The target is a response regulator receiver protein from Burkholderiaceae.

Its sequence is: MTSDRHSRRCHPWTERKVQADSSRLHVLVVDDNINAAQALAAYLSFEGMECRLAYGGAEAIRMGTDWNPDVIIMDISMPECNGFQAALALRHDERTSPIAIIAFTALDESEVRRHLTNHEFDGYCQKGQEPAHLTALITRLAQTNGGVSALRS

The starting design, a minibinder of 68 residues, is: MSRRRREIVRRSKRVLEANIRRYEREGNPADLEEAREALRALEESDLNAPDRRFTKQYMARVIRRSRR

Computed backbone of the complex, before any changes:
């Protein structure tokens, strides 16, 4: 089932495995489009994640520290503080550097890679595909600490 | 599951459907907030598989259309 030429891609870039402190993953959804952020957060919440919202890069950095999520879903094309700047700032702060960060963007993967200086992002997911692909990527990069896992019983 | 819980599920599905459809037409954040409330009730209800599929279908429609 491996896709080797699809333009709608959603996959990890690193081997990061965040271990959540609670039974539900804490996911911060970042997008300056309020409706888009709310829709995605609602979907992920229904999948059993605990979500909070940030509507810009500066807010994402603050929430990273204040709430310390397991995963950040980061839109890139945001005014003032874009997703590249926010991700870099989060990586430079020891309190937030362990957080898994996924680029969630309309930009092509190659365009995103051209702007990176370090391992700012742990995964890439292009907007416009089935959100289940993003859910799978999130759970690949982060897991709850339950022993018997968060699997459905 | 009690009859009362089943009625909550039916009502919540109707609220979700109505608010997502309205949100798709008008983009009003209040409609999405109402849909999130219905989703919370559904999450608490230990849904069967058809009801979970129904719920996810409606939310996925909005997300796929959120491209810029």

Every structure and every effect on binding described here comes from computation, not from experiment.

The first mutant carries R52Q, in the binder's third helix, where the arginine lies against F46 of the target. This replacement is predicted to yield a much looser binder than the starting design. The mutant cannot be placed on the target with confidence, so the contacts of the glutamine are unknown. Glutamine is shorter than arginine and uncharged, and either difference could matter. The starting design remains the running best.

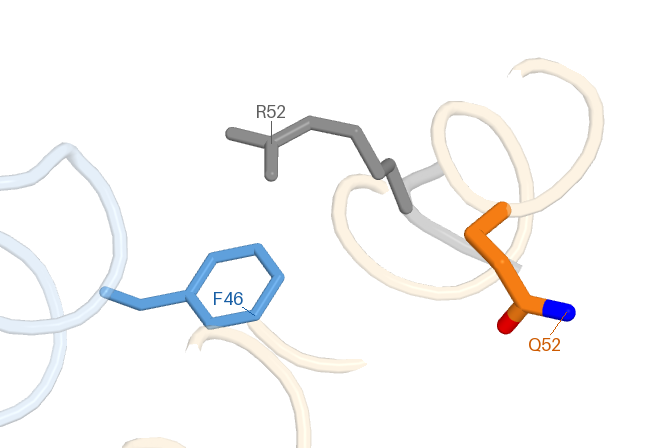
R52Q is overlaid on the earlier pose near target F46, with the old side chain in gray, the new one in orange and the target in blue. Each close-up shows one of several predicted models, with close polar atoms joined by dashes; the discussion ignores those that don't recur across predictions.

Further along the same helix, I63F replaces an isoleucine nestled among target A39, L40, Y43 and P131. Given this replacement, the mutant is expected to fall far short of the running best in binding. No reliable complex emerges. The largely nonpolar hollow probably accommodates a compact branched side chain more readily than a broad, rigid ring.

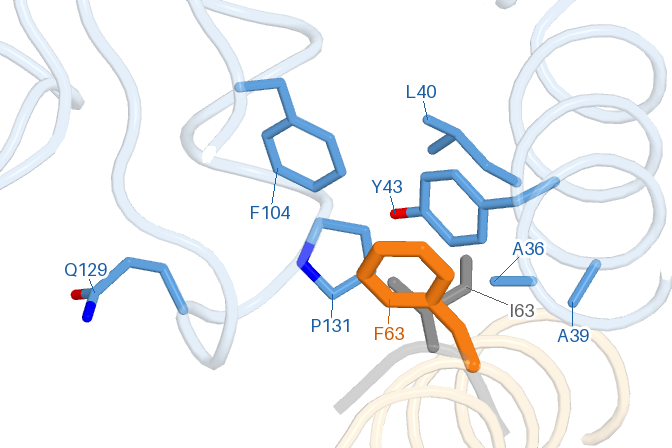
I63F is shown among target A36, A39, L40, Y43, F104, Q129 and P131.

A60L enlarges a third-helix alanine that touches target P131. The computed outcome is a large loss of binding, and the bound arrangement becomes uncertain. Although leucine offers more hydrophobic surface, the helix may approach the target proline too closely to leave room for it.

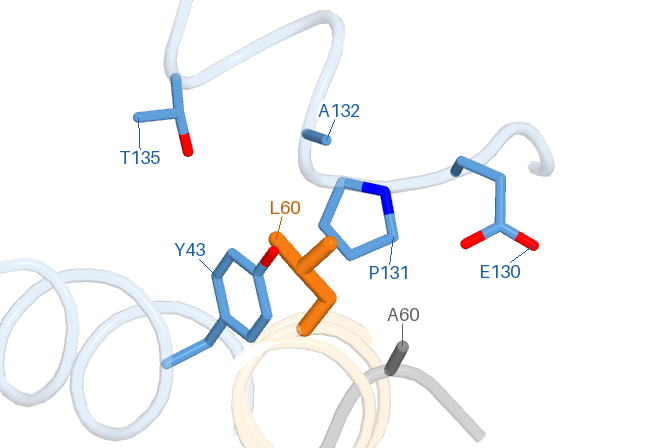
A60L is superposed on the earlier pose, with target Y43, E130, P131, A132 and T135.

Near the binder's C terminus, R67P removes an arginine that rests on target K127. The replacement yields a binder predicted to be about equivalent to the running best, and it is not retained. The proline makes no consistent contact with the target, while binder K56 gains packing against target Y43. Proline usually disrupts a helix, but so near the end of the chain there is presumably little to disrupt, and the arginine's contact appears dispensable.

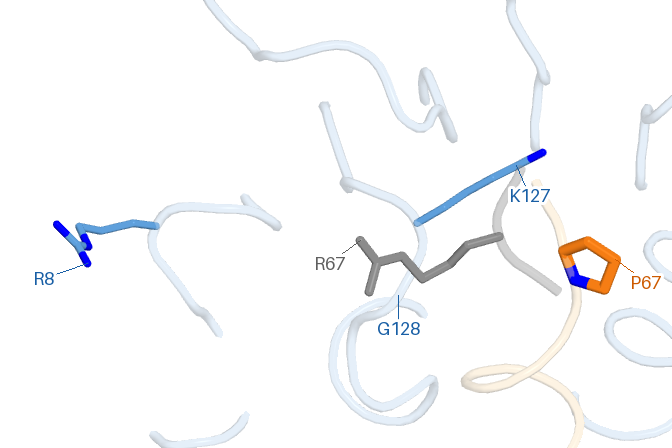
R67P appears beside target R8, K127 and G128.

R67Q exchanges the same arginine, with its contact to target K127, for a neutral amide. This mutant is expected to surpass the running best in binding. The glutamine still lies against K127 and adds a hydrogen bond to the backbone of target G128. The backbone of binder S66 also gains a hydrogen bond to target N33, whereas binder R64 gives up its packing on target Q129 and E130. The new bonds plausibly secure the end of the helix, and removing a positive charge beside a lysine may help. R67Q is carried forward.

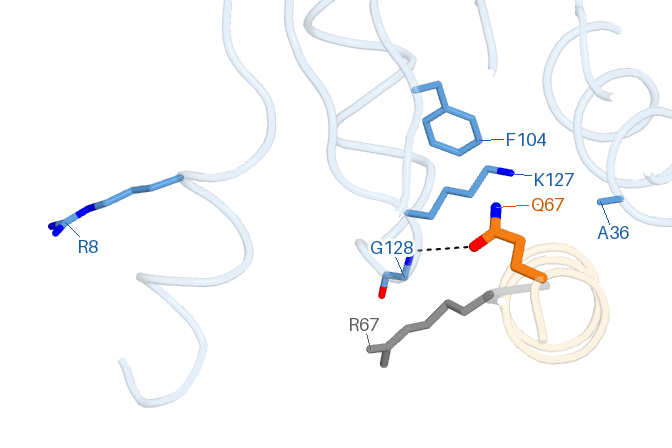
R67Q is drawn with target R8, A36, F104, K127 and G128.

On this new background, A60M puts a long, flexible side chain in place of the alanine facing target P131. The outcome is a severe loss of predicted binding, with no dependable model of the complex. Methionine adapts to its surroundings more easily than leucine, so their shared result suggests that size, more than branching, is the limitation here.

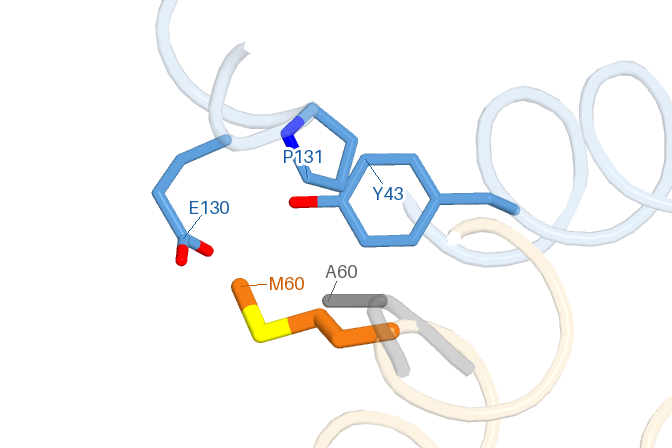
A60M is shown near target Y43, E130 and P131.

In the binder's second helix, R36Y replaces an arginine that contacts target N35. It yields a binder modelled as roughly equivalent to the running best. The tyrosine covers target N35, A36 and A39, binder R40 gains hydrogen bonds to target N35 and Q38, and binder E43 meets target A42. However, binder K56 and Q67 lose their packing on target F46 and K127 respectively, and the bond from binder S66 to target N33 disappears. Gains and losses seem to cancel, and the arginine is kept.

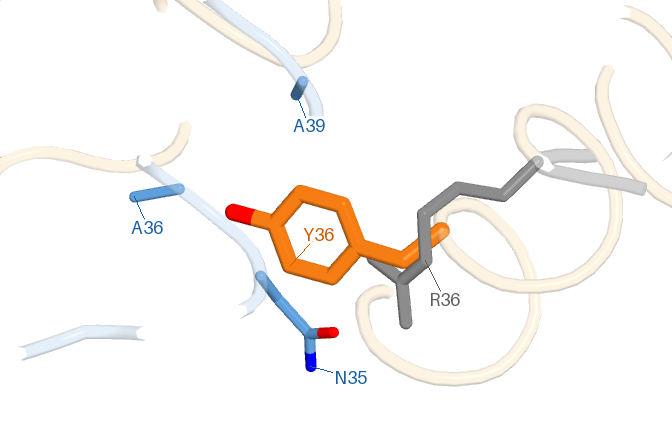
R36Y is seen alongside target N35, A36 and A39.

R52Y returns to binder R52, which in the running best both lies against target F46 and forms a hydrogen bond to its backbone. Given the tyrosine, the mutant is expected to bind far less well than the running best. Its position on the target is unresolved. An aromatic ring might seem a natural partner for phenylalanine, but it probably cannot reproduce the arginine's combination of packing and backbone bonding.

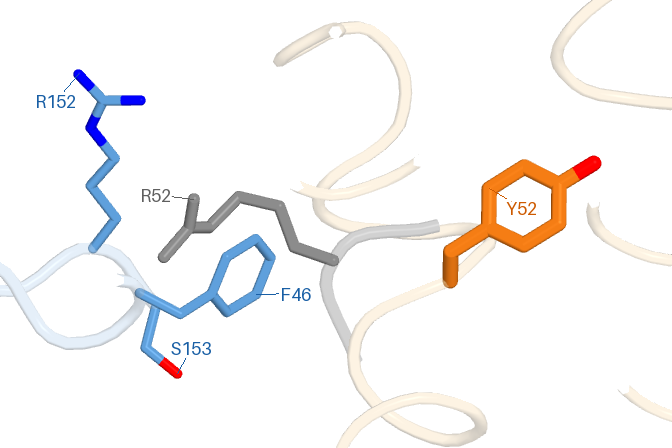
R52Y is overlaid on the earlier pose, with target F46, R152 and S153.

Q67S shortens the binder glutamine that touches target K127 and bonds to the backbone of G128. The predicted outcome is a loss of binding. Serine maintains the contact with K127 but not the hydrogen bond, and the backbone bond from binder S66 to target N33 also goes. Serine is probably too short to reach G128, which supports the idea that these bonds underlie the advantage of glutamine. Q67 stays.

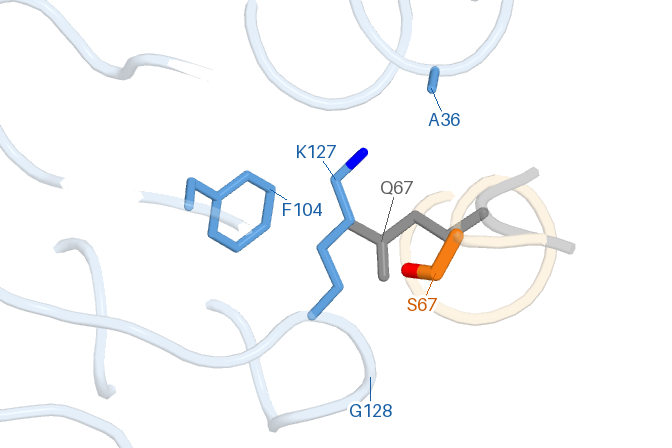
Q67S appears with target A36, F104, K127 and G128.

R52K preserves the positive charge of the binder arginine that packs and bonds at target F46. This replacement is predicted to yield a far looser binder, for which no trustworthy bound structure is obtained. Charge alone therefore appears insufficient. Lysine lacks the flat guanidinium group of arginine, whose reach and hydrogen-bonding geometry may be what the site requires.

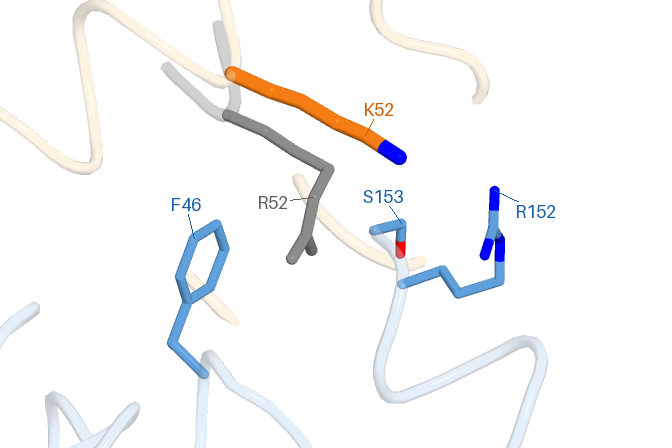
R52K is shown next to target F46, R152 and S153.

R52V substitutes a small, branched hydrophobic residue for that same arginine at target F46. With valine, the mutant is expected to fall well below the running best in binding, and its placement is again uncertain. The valine side chain has little reach, cannot donate a hydrogen bond and is poorly suited to a helix. Together with glutamine, tyrosine and lysine, it points to a specific preference for arginine.

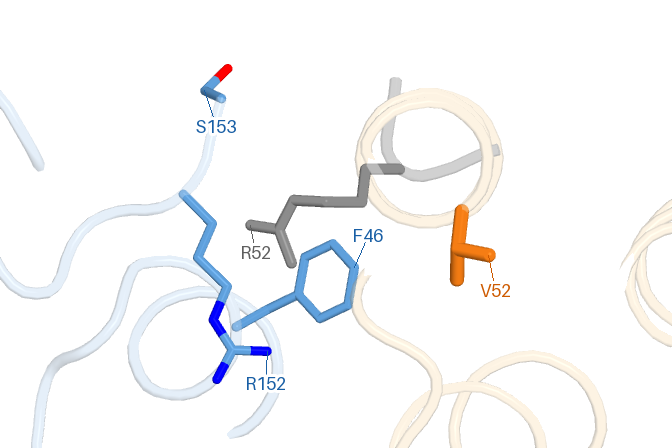
R52V is superposed on the earlier pose beside target F46, R152 and S153.

M59F alters a third-helix methionine that spans target A42, Y43 and F46. The outcome is a steep drop in computed binding, without a convincing complex to inspect. A likely explanation is that methionine bends to fit beside the target's aromatic residues in a way that a stiff phenyl ring cannot.

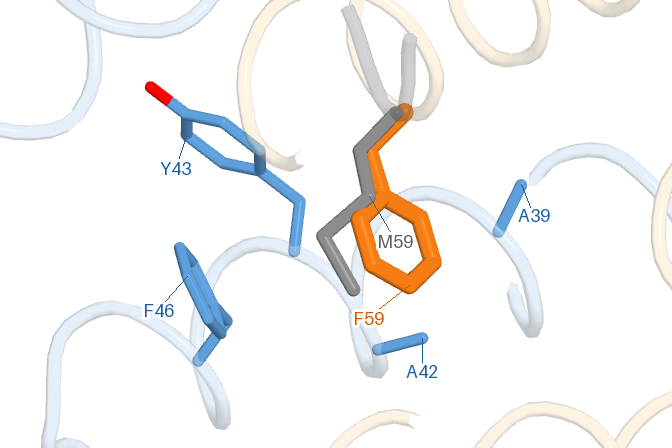
M59F is drawn among target A39, A42, Y43 and F46.

In the loop preceding the binder's third helix, L47A trims a leucine that also leans on target F46. The replacement yields a much weaker binder in the prediction, and no well-defined binding mode is found. Alanine presumably leaves part of the phenylalanine ring uncovered, although the leucine might also help to hold the loop in shape.

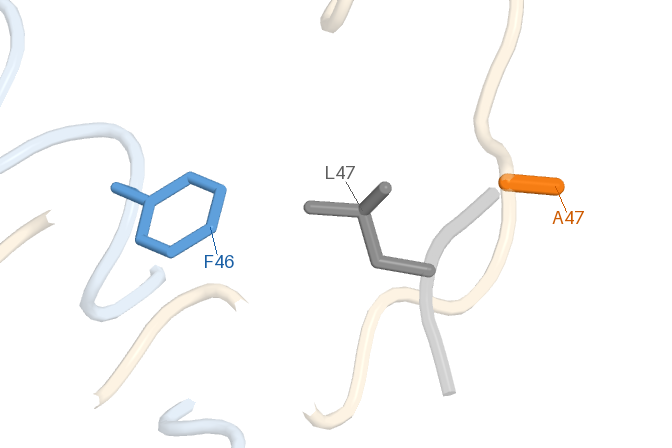
L47A is laid onto the earlier pose next to target F46.

K56N removes a third-helix lysine that lies along target F46 and forms a salt bridge with target E47. Given asparagine here, the mutant is expected to trail the running best in binding by a wide margin. Its contacts cannot be assigned reliably. Lysine offers a hydrocarbon stem to the ring and a charged tip to the carboxylate, and a short neutral amide probably serves neither role.

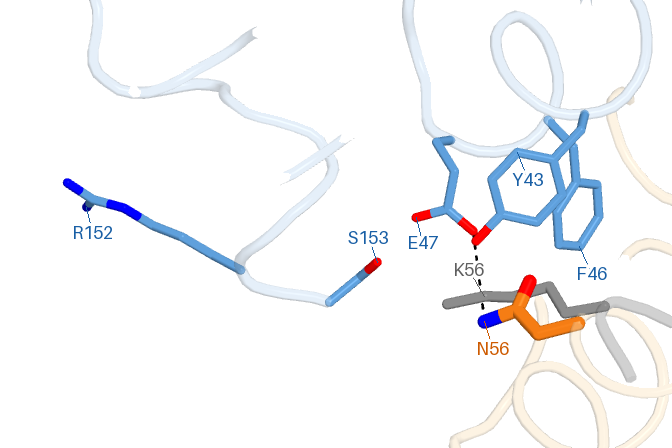
K56N is shown with target Y43, F46, E47, R152 and S153.

Toward the end of the third helix, S66E replaces a serine that touches target A36 and bonds through its backbone to target N33. The outcome is a large gain in predicted binding. The glutamate lies against both N35 and A36 of the target, though the bond to N33 is no longer seen. Elsewhere, binder R36 gains a hydrogen bond to target Q38, and binder K56 comes against target Y43. Longer reach and the greater helical propensity of glutamate may together seat the binder better, and no new salt bridge appears that would implicate its charge. S66E joins R67Q in the running best.

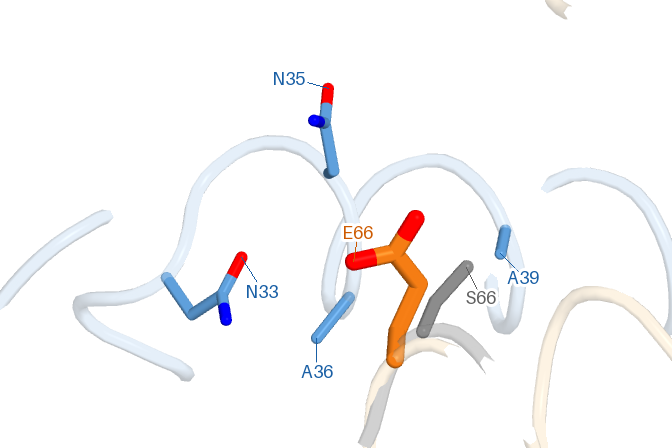
S66E appears beside target N33, N35, A36 and A39.

D46P changes a binder loop aspartate that has no persistent contact with the target. It yields a binder predicted to be on a par with the running best, and it is not adopted. The proline likewise makes no lasting contact. The loop seems to tolerate the stiffer backbone without benefiting from it.

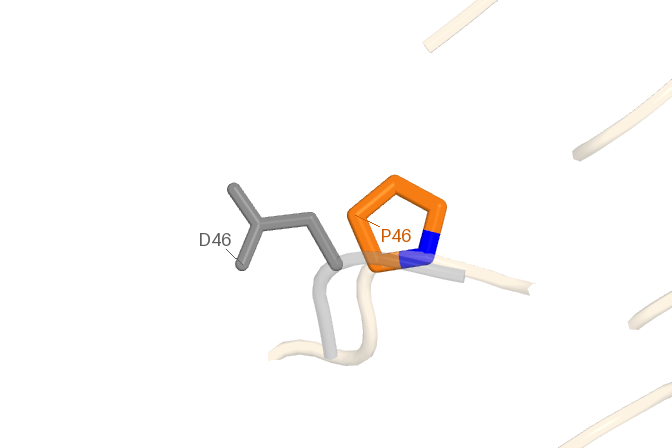
D46P is shown with no target residue near enough to be drawn.

In the second helix, E43L places a hydrophobic side chain where a glutamate contacts target F46. Given this replacement, the mutant is expected to fall short of the running best in binding. The leucine still touches F46, so the contacts do not explain the decline. The glutamate is retained.

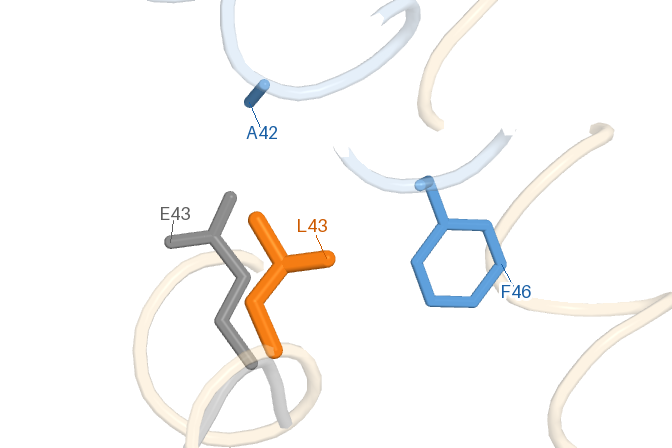
E43L is seen with target A42 and F46, the earlier binder being superposed on the new pose.

The best design overall combines S66E and R67Q. It has a confidently modelled interface and is predicted to bind far better than the starting design.

Its sequence is: MSRRRREIVRRSKRVLEANIRRYEREGNPADLEEAREALRALEESDLNAPDRRFTKQYMARVIRREQR

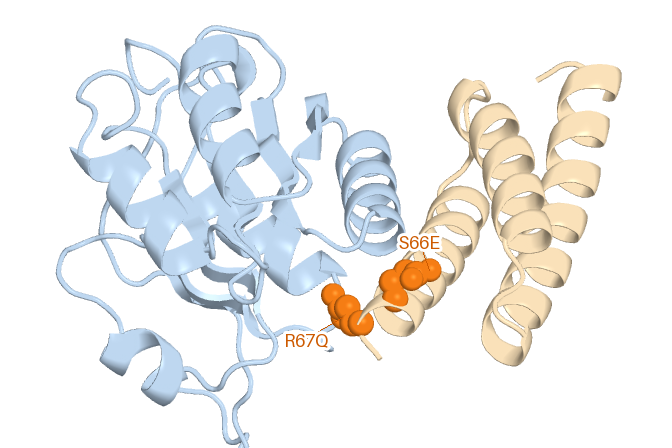
The final complex shows the target in pale blue and the binder in pale orange, with the side chains introduced by S66E and R67Q as orange spheres.

For this target, the predictions favor a binder whose third helix fits closely against the surface formed by target A39, L40, A42, Y43, F46 and P131. On the binder, the preferred residues are a small alanine at position 60, a flexible methionine at 59 and a compact, branched isoleucine at 63. Target F46 is further enclosed by binder E43, L47, R52, T55 and K56. Here the models favor a full-sized leucine at 47, an arginine at 52 that can bond to the target backbone, and a lysine at 56 that reaches target E47. Binder R64 forms a salt bridge with target E130, although no replacement tests its importance or that of T55.

The predicted gains lie at the edge of this surface, in polar side chains of sufficient length: glutamate at binder position 66 against target N35 and A36, and glutamine at 67 reaching the backbone of target G128. The binder changes to avoid are added bulk at 59, 60 or 63, shortening at 47 or 56, serine in place of Q67, leucine at 43, and replacement of R52, even by lysine. Tyrosine at 36 and proline at 46 are tolerated but offer no predicted advantage.